Antibody Fv design against an Amycolatopsis DUF2188 protein

The target was a DUF2188 domain-containing protein from Amycolatopsis, and the sequence used may represent a single domain. The site covered several strands and their adjoining loops, mixing hydrophobic and charged side chains.

Target sequence: MAEGDVQTFYSERDGKWKNQVEGRKRASSTSDTKAEAQQAGRELAKNRGVTHVVRKKDGEIAETHDYS

Starting Fv: VH: EVQLVESGGGLVQPGGSLRLSCAASGFKISKFILDWVRQAPGKGLEWVADVEPLLNREIYNQRFKGRFTLSVDRSKNTLYLQMNSLRAEDTAVYYCARKQFSNGGKDYWGQGTLVTVSS VL: DIQMTQSPSSLSASVGDRVTITCKASQDIDEYLAWYQQKPGKAPKLLIYSADLLATGVPSRFSGSGSGTDFTLTISSLQPEDFATYYCQQTYDLSSTFGQGTKVEIK

The two are predicted to dock like this:
Amino acid sequence: MAEGDVQTFYSERDGKWKNQVEGRKRASSTSDTKAEAQQAGRELAKNRGVTHVVRKKDGEIAETHDYS
Amino acid sequence: EVQLVESGGGLVQPGGSLRLSCAASGFKISKFILDWVRQAPGKGLEWVADVEPLLNREIYNQRFKGRFTLSVDRSKNTLYLQMNSLRAEDTAVYYCARKQFSNGGKDYWGQGTLVTVSS
Amino acid sequence: DIQMTQSPSSLSASVGDRVTITCKASQDIDEYLAWYQQKPGKAPKLLIYSADLLATGVPSRFSGSGSGTDFTLTISSLQPEDFATYYCQQTYDLSSTFGQGTKVEIK
Repeated sequence: MAEGDVQTFYSERDGKWKNQVEGRKRASSTSDTKAEAQQAGRELAKNRGVTHVVRKKDGEIAETHDYS
Repeated sequence: EVQLVESGGGLVQPGGSLRLSCAASGFKISKFILDWVRQAPGKGLEWVADVEPLLNREIYNQRFKGRFTLSVDRSKNTLYLQMNSLRAEDTAVYYCARKQFSNGGKDYWGQGTLVTVSS
Repeated sequence: DIQMTQSPSSLSASVGDRVTITCKASQDIDEYLAWYQQKPGKAPKLLIYSADLLATGVPSRFSGSGSGTDFTLTISSLQPEDFATYYCQQTYDLSSTFGQGTKVEIK
């Protein structure tokens, strides 16, 4: 599977918002708030030239931004 | 209320085709990951495929080698499984389920639709 | 594919018993393990996700543990409604796999 988009999502296990590159198993960053995580995820996606996907706590896709 | 309802199962001859439907309500199908999981009579669960429509991502169990194809009709909020070149071993109850992104668990399931492949 | 092996394949138990079911993965899957309960004629129901977190509405007598390759589902005091088949599922890979199931029967 090719490396994919940057996902911003909430982890119930850790009680944190996370950014993760699709295809990797560990988060690239964690934050206490959605806003902080979303900002960090945006910059990561821009630097990688990929899509940034932001999810609600229930996993629903709320926003997508293509930086390719 | 989240609901998933499968339909389209029935009796089909070997080599035939069938299209299963999974009608969703209570959420927009395009914004979630959905799965097909099957269960042959008296047997365990087998993952078939999943799709995330907004991201145009479809992942298939290689066991089925292109005989099965996913599609989505967003206007009907419905997921389809097109099954071709059916074999007796494809006889199963087919479930539609919604996957939780962060952990991969399937927290909503339909009641399934039975496909019987027999002469 | 990651192989998931459950033990035992079946067991008989009485109401009130402590029941332990194990699931072993053919490679390290961290905590990406779910447990499901299935009663005859019904769809599976999610019990445990992320190896040890209870799904909404699941009684506290159910618990999960483990990480890596060895996982356990425990029912601390078996109730009449717990007679069912239980499946583990690895959610580590995009191509997911289930264990073969463990049938819990009344003694």

All structures and binding effects described here were computed, and nothing was measured. Numbering is sequential along each chain. Antibody residues are marked VH or VL, and unmarked residues belong to the target.

In the starting model, CDR-H1 lay along the target loop from Asp58 to Ile61. CDR-H2 touched Val53 and Ile61 and formed salt bridges with Glu22 and Arg55, while CDR-H3 covered Gln7, Phe9 and Arg55. VL reached Arg13 and Lys25. Each variant was made from, and compared with, the best design so far, called the baseline.

Variant 1. Aspartate was put in place of VH Phe101, a CDR-H3 residue that rested against Gln7, Phe9 and Arg55. The variant ranked far worse and was dropped. It could not be positioned reliably on the target. A small, charged side chain was probably a poor substitute for a ring covering these strand residues, even with the positive Arg55 nearby.

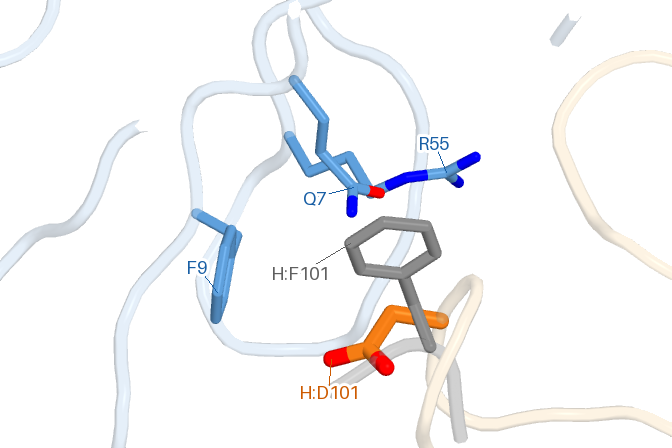
Aspartate (orange) in place of VH Phe101 (gray), with target Gln7, Phe9 and Arg55 in blue. Here and below, any dashes link polar atoms that lie close in one sampled model; some don't hold up in repeat predictions, and the text doesn't count them.

Variant 2. Isoleucine went in place of VH Phe32 in CDR-H1, which lay across Asp58, Gly59 and Glu60. Predicted binding was reduced, so phenylalanine stayed. Isoleucine reached only Glu60. VH Lys31 also lost its packing against Glu60, and VL Tyr92 its backbone hydrogen bond to Lys25. A flat ring probably covered this glycine-containing loop better than a branched side chain could.

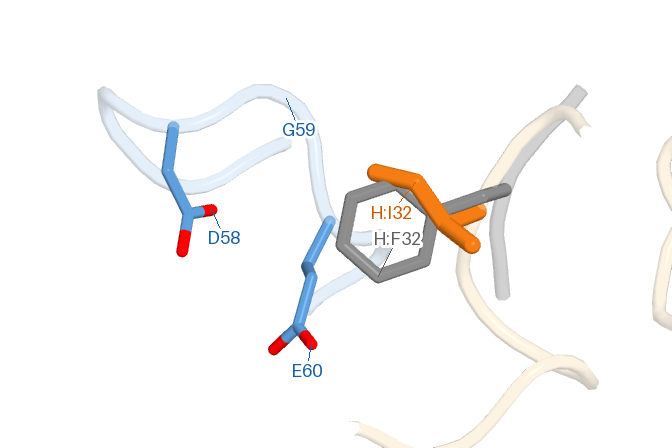
Isoleucine in place of VH Phe32, with target Asp58, Gly59 and Glu60.

Variant 3. Leucine was tried in place of VH Lys31, a CDR-H1 residue that touched Glu60 and shared a backbone-to-backbone hydrogen bond with Ile61. The variant ranked better and became the baseline. Leucine kept the same interactions, so the contacts did not explain the gain. Despite their opposite charges, the lysine had formed no salt bridge with Glu60 that could be lost.

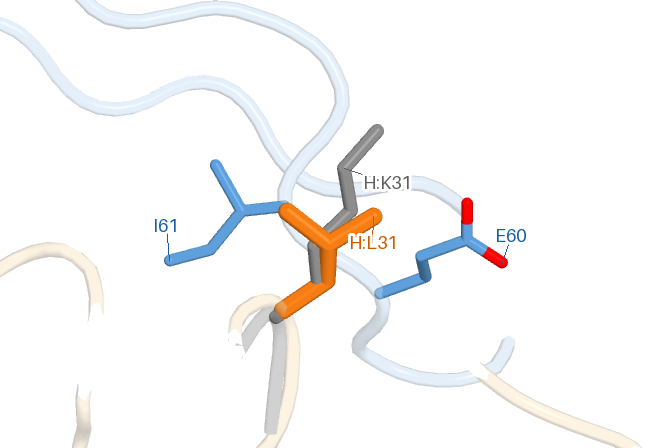
Leucine in place of VH Lys31, with target Glu60 and Ile61.

Variant 4. This variant had methionine in place of VH Ser102, which sat against Phe9 from CDR-H3. The predicted effect was strongly negative, and serine was retained. No dependable model of the complex emerged. The space beside Phe9 may have been too tight for the much longer side chain.

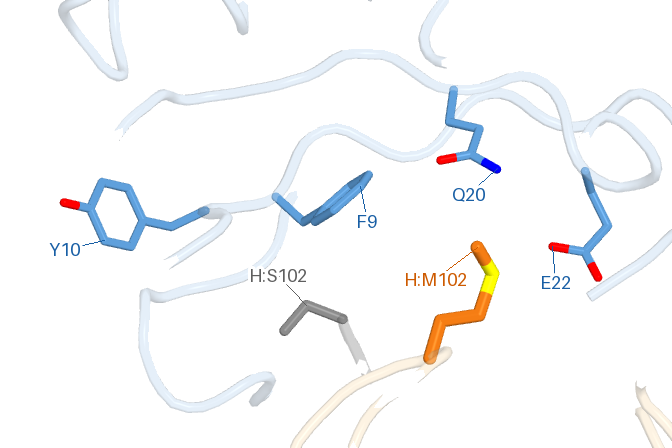
Methionine in place of VH Ser102, overlaid on the baseline pose, with target Phe9, Tyr10, Gln20 and Glu22.

Variant 5. Proline was put in place of VH Phe32, the ring spanning Asp58, Gly59 and Glu60. The variant ranked far lower and was discarded. Its placement on the target was uncertain. Besides removing the ring, proline restricts the backbone, which may have distorted CDR-H1 next to the hydrogen bond between VH Leu31 and target Ile61.

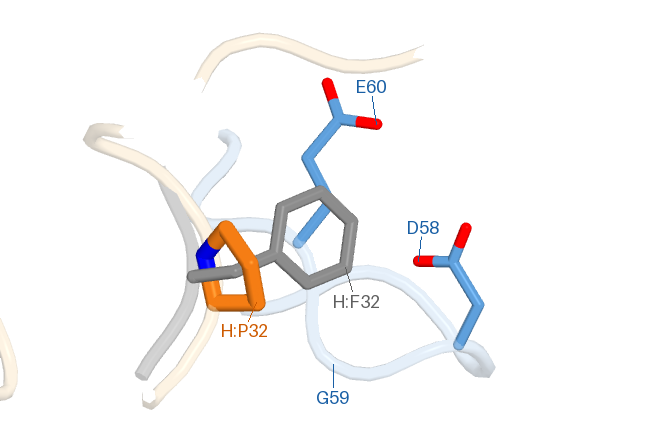
Proline in place of VH Phe32, overlaid on the baseline pose, with target Asp58, Gly59 and Glu60.

Variant 6. Valine went in place of VL Leu94, a CDR-L3 residue that only grazed Glu22. Predicted binding was essentially unchanged, and the baseline stood. Valine made no consistent contact with the target, which suggested that the leucine's marginal contact had contributed little.

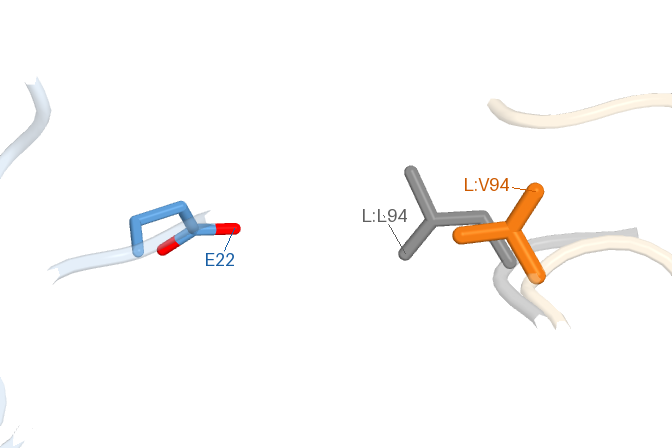
Valine in place of VL Leu94, with target Glu22.

Variant 7. Leucine was tried in place of VH Arg57 in CDR-H2. In the baseline, this arginine formed a salt bridge with Glu22, lay against Met1 and hydrogen-bonded to the Met1 backbone. The substitution was predicted to diminish binding sharply and was not kept. The complex could no longer be modelled with confidence. Leucine offers neither a positive charge nor side-chain hydrogen bonds, so losing these polar interactions was the likely cause.

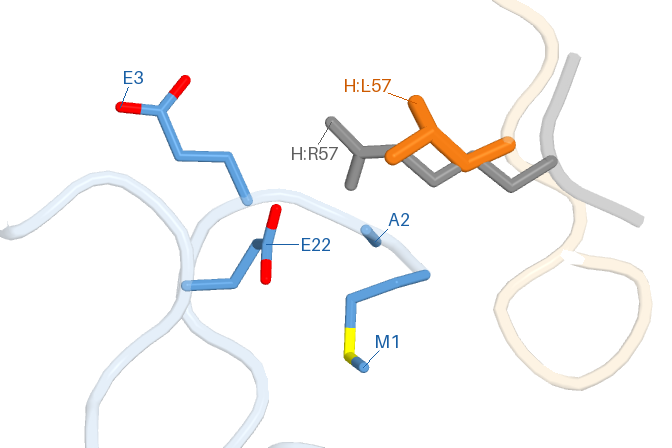
Leucine in place of VH Arg57, overlaid on the baseline pose, with target Met1, Ala2, Glu3 and Glu22.

Variant 8. Serine was put in place of VL Glu31, a CDR-L1 residue that leaned on Arg13. The variant ranked about level with the baseline and was not adopted. Serine still touched Arg13, and VL Leu53 gained a contact with Glu12. The glutamate's negative charge had apparently added little, even beside an arginine.

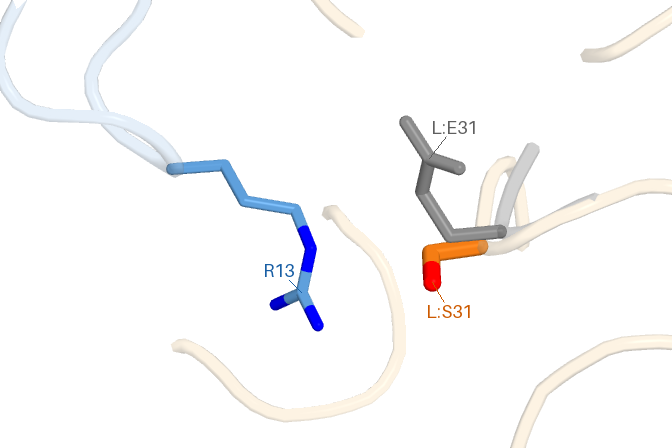
Serine in place of VL Glu31, with target Arg13.

Variant 9. This variant had valine in place of VL Asp52, which formed a salt bridge from CDR-L2 to Arg13. The predicted effect was roughly neutral, and aspartate stayed. Valine had no lasting contact with the target. The bridge may have been worth little because pairing charges at a surface often barely repays the cost of displacing their water.

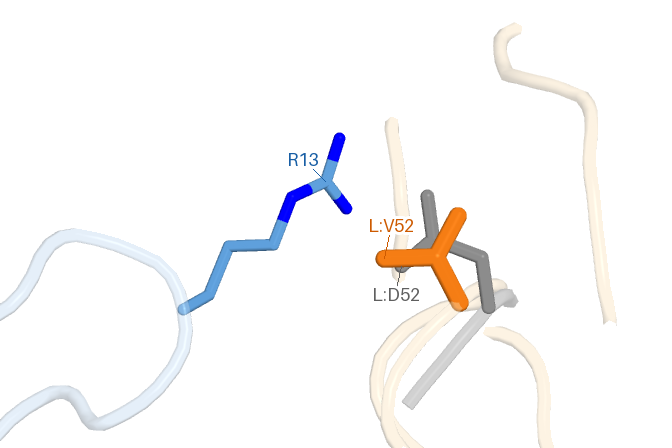
Valine in place of VL Asp52, with target Arg13.

Variant 10. Aspartate went in place of VH Leu31, which touched Glu60 and made the backbone hydrogen bond with Ile61. Predicted binding was greatly reduced, and leucine was retained. Aspartate touched Glu60 and Ile61, but its charge sat close to that of Glu60, and a backbone hydrogen bond to Arg55 replaced the one to Ile61. Elsewhere, VH Phe32 lost Asp58 and VH Leu55 exchanged Met1 for Asp5. VH Glu52 left Ile61, hydrogen-bonded to Gln7 and approached the similarly charged Glu22. Repulsion from the acidic loop probably drove this wider rearrangement.

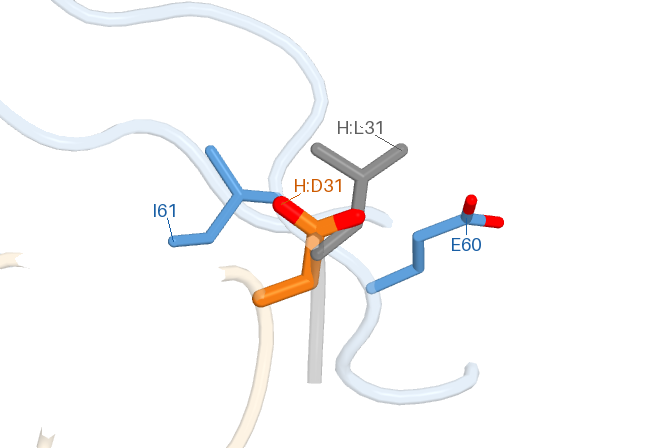
Aspartate in place of VH Leu31, with target Glu60 and Ile61.

Variant 11. Glutamine was tried in place of VL Glu31, which rested on Arg13. The ranking hardly moved, so the baseline was kept. Glutamine preserved the packing and added a hydrogen bond to Arg13. As with serine, exchanging one polar side chain for another seemed to matter little here, perhaps because water could supply similar hydrogen bonds.

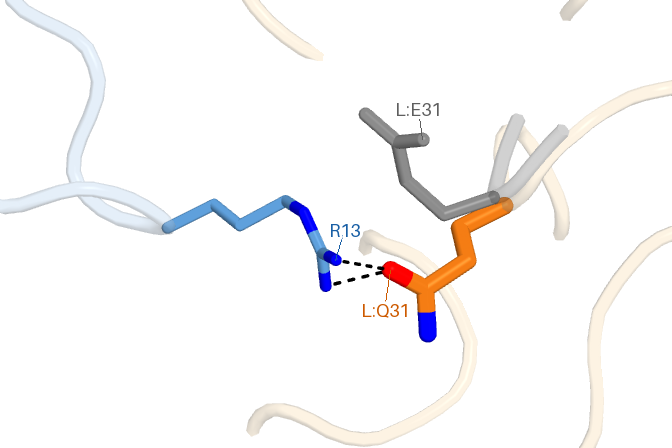
Glutamine in place of VL Glu31, with target Arg13.

Variant 12. Arginine was put in place of VH Leu31, the neighbour of Glu60 and backbone partner of Ile61. Predicted binding was about the same, and leucine stayed. Arginine reproduced these interactions without forming a salt bridge. Positive charge therefore appeared acceptable here, making its removal an unlikely explanation for leucine's advantage over lysine.

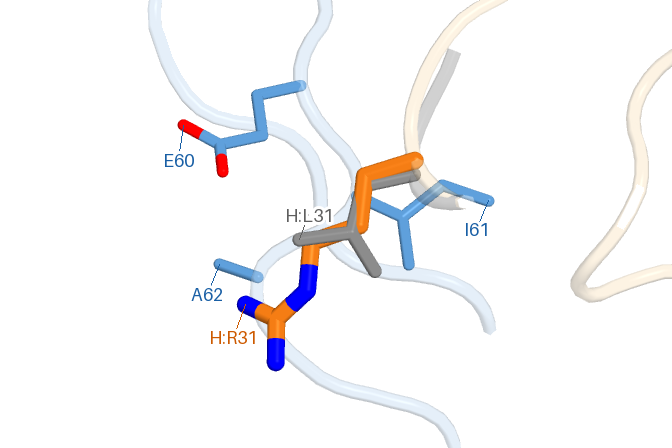
Arginine in place of VH Leu31, with target Glu60, Ile61 and Ala62.

Variant 13. Tyrosine went in place of VL Glu31, whose contact was with Arg13. The substitution was predicted to boost binding and was carried into the baseline. Tyrosine also lay against Arg13, with no new partner. Since serine and glutamine had removed the charge without benefit, the ring itself was the likely source of the gain. Aromatic rings can stack against arginine's flat, positive end in a cation–π interaction.

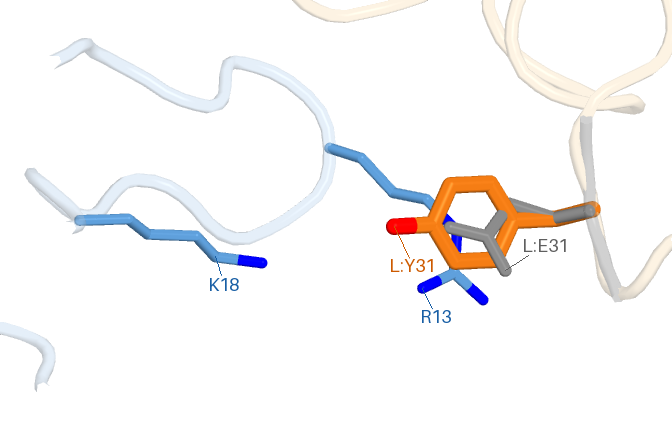
Tyrosine in place of VL Glu31, with target Arg13 and Lys18.

Variant 14. This variant had tyrosine in place of VH Leu55, a CDR-H2 residue that nestled among Met1, Val53 and Ile61 and shared a backbone hydrogen bond with Met1. It ranked far worse and was set aside. Tyrosine kept only the packing against Met1. VL Tyr49 and VL Leu53 gained contact with Glu12, but VH Glu52 lost Ile61 and VL Tyr92 lost its backbone hydrogen bond to Lys25. The ring was probably too bulky for the hydrophobic patch and shifted the Fv.

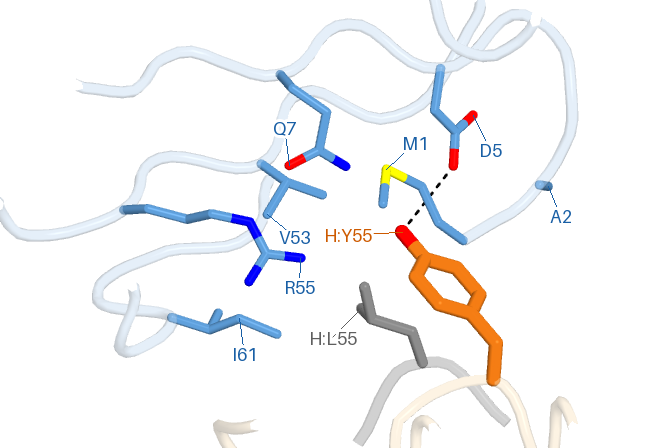
Tyrosine in place of VH Leu55, with target residues including Met1, Val53 and Ile61.

Variant 15. Valine was tried in place of VH Leu55, which contacted Met1, Val53 and Ile61. The predicted effect was strongly negative, and leucine remained. Valine merely brushed Val53 and lost the other interactions. It was probably too short to reach the patch. Together with the tyrosine result, this suggested that size and shape mattered as well as hydrophobicity.

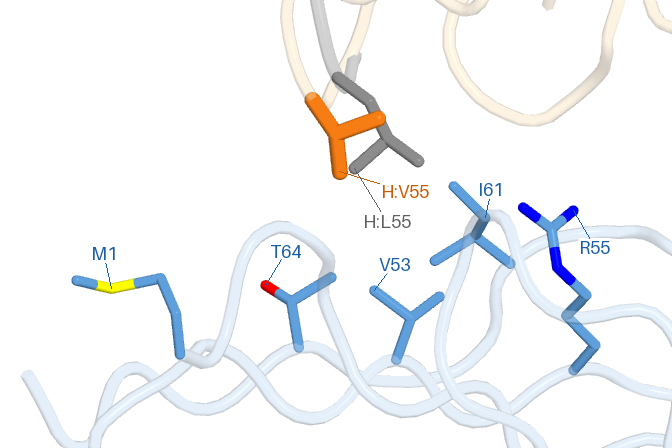
Valine in place of VH Leu55, with target residues including Met1, Val53 and Ile61.

Variant 16. Glutamate was put in place of VH Asp107, a CDR-H3 residue with no persistent target contact. The variant ranked higher and became the baseline. Glutamate made no stable contact either, but VH Gln100 gained hydrogen bonds to the backbone of Lys57 and Asp58. VH Leu31 lost packing against Ile61 while keeping its hydrogen bond. The longer side chain may have acted indirectly, adjusting CDR-H3 so that VH Gln100 could reach the target loop.

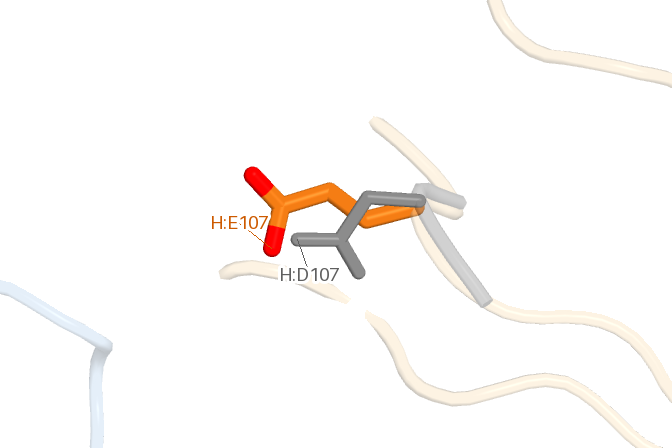
Glutamate in place of VH Asp107, with no target residue near enough to be drawn.

The best design overall was variant 16, which ranked far better than the start. It carried leucine in place of VH Lys31, tyrosine in place of VL Glu31 and glutamate in place of VH Asp107, and its interface was predicted with confidence.

Final Fv: VH: EVQLVESGGGLVQPGGSLRLSCAASGFKISLFILDWVRQAPGKGLEWVADVEPLLNREIYNQRFKGRFTLSVDRSKNTLYLQMNSLRAEDTAVYYCARKQFSNGGKEYWGQGTLVTVSS VL: DIQMTQSPSSLSASVGDRVTITCKASQDIDYYLAWYQQKPGKAPKLLIYSADLLATGVPSRFSGSGSGTDFTLTISSLQPEDFATYYCQQTYDLSSTFGQGTKVEIK

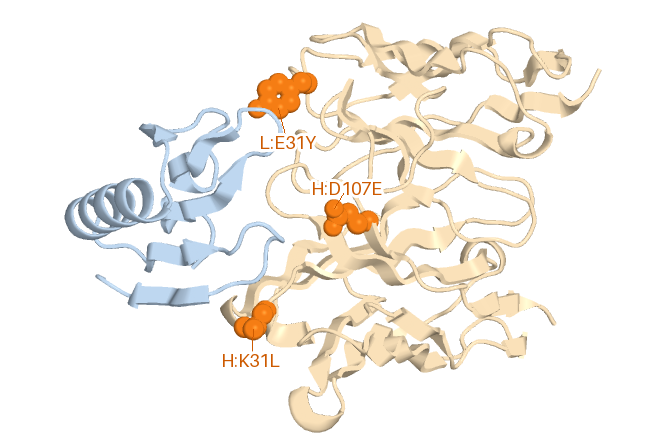
The final complex, with the target in pale blue, the Fv in pale orange and the side chains that differ from the start as orange spheres.

The predictions favored an interface carried mainly by VH. They preferred phenylalanine at VH 101, over Gln7, Phe9 and Arg55, with a small residue such as serine beside it at VH 102. They also favored phenylalanine at VH 32 across Asp58 to Glu60, leucine at VH 55 against Val53 and Ile61, and arginine at VH 57 opposite Glu22. Around this core, predicted binding was best with leucine or arginine at VH 31, a tyrosine ring at VL 31 against Arg13, and glutamate at VH 107, away from direct contact. VL 52 and VL 94 both tolerated valine.

The predictions argued against replacing either phenylalanine with a smaller, nonaromatic residue, putting a long side chain at VH 102, enlarging or shortening VH Leu55, giving up the polar interactions of VH Arg57, or placing an acidic residue at VH 31 beside Glu60.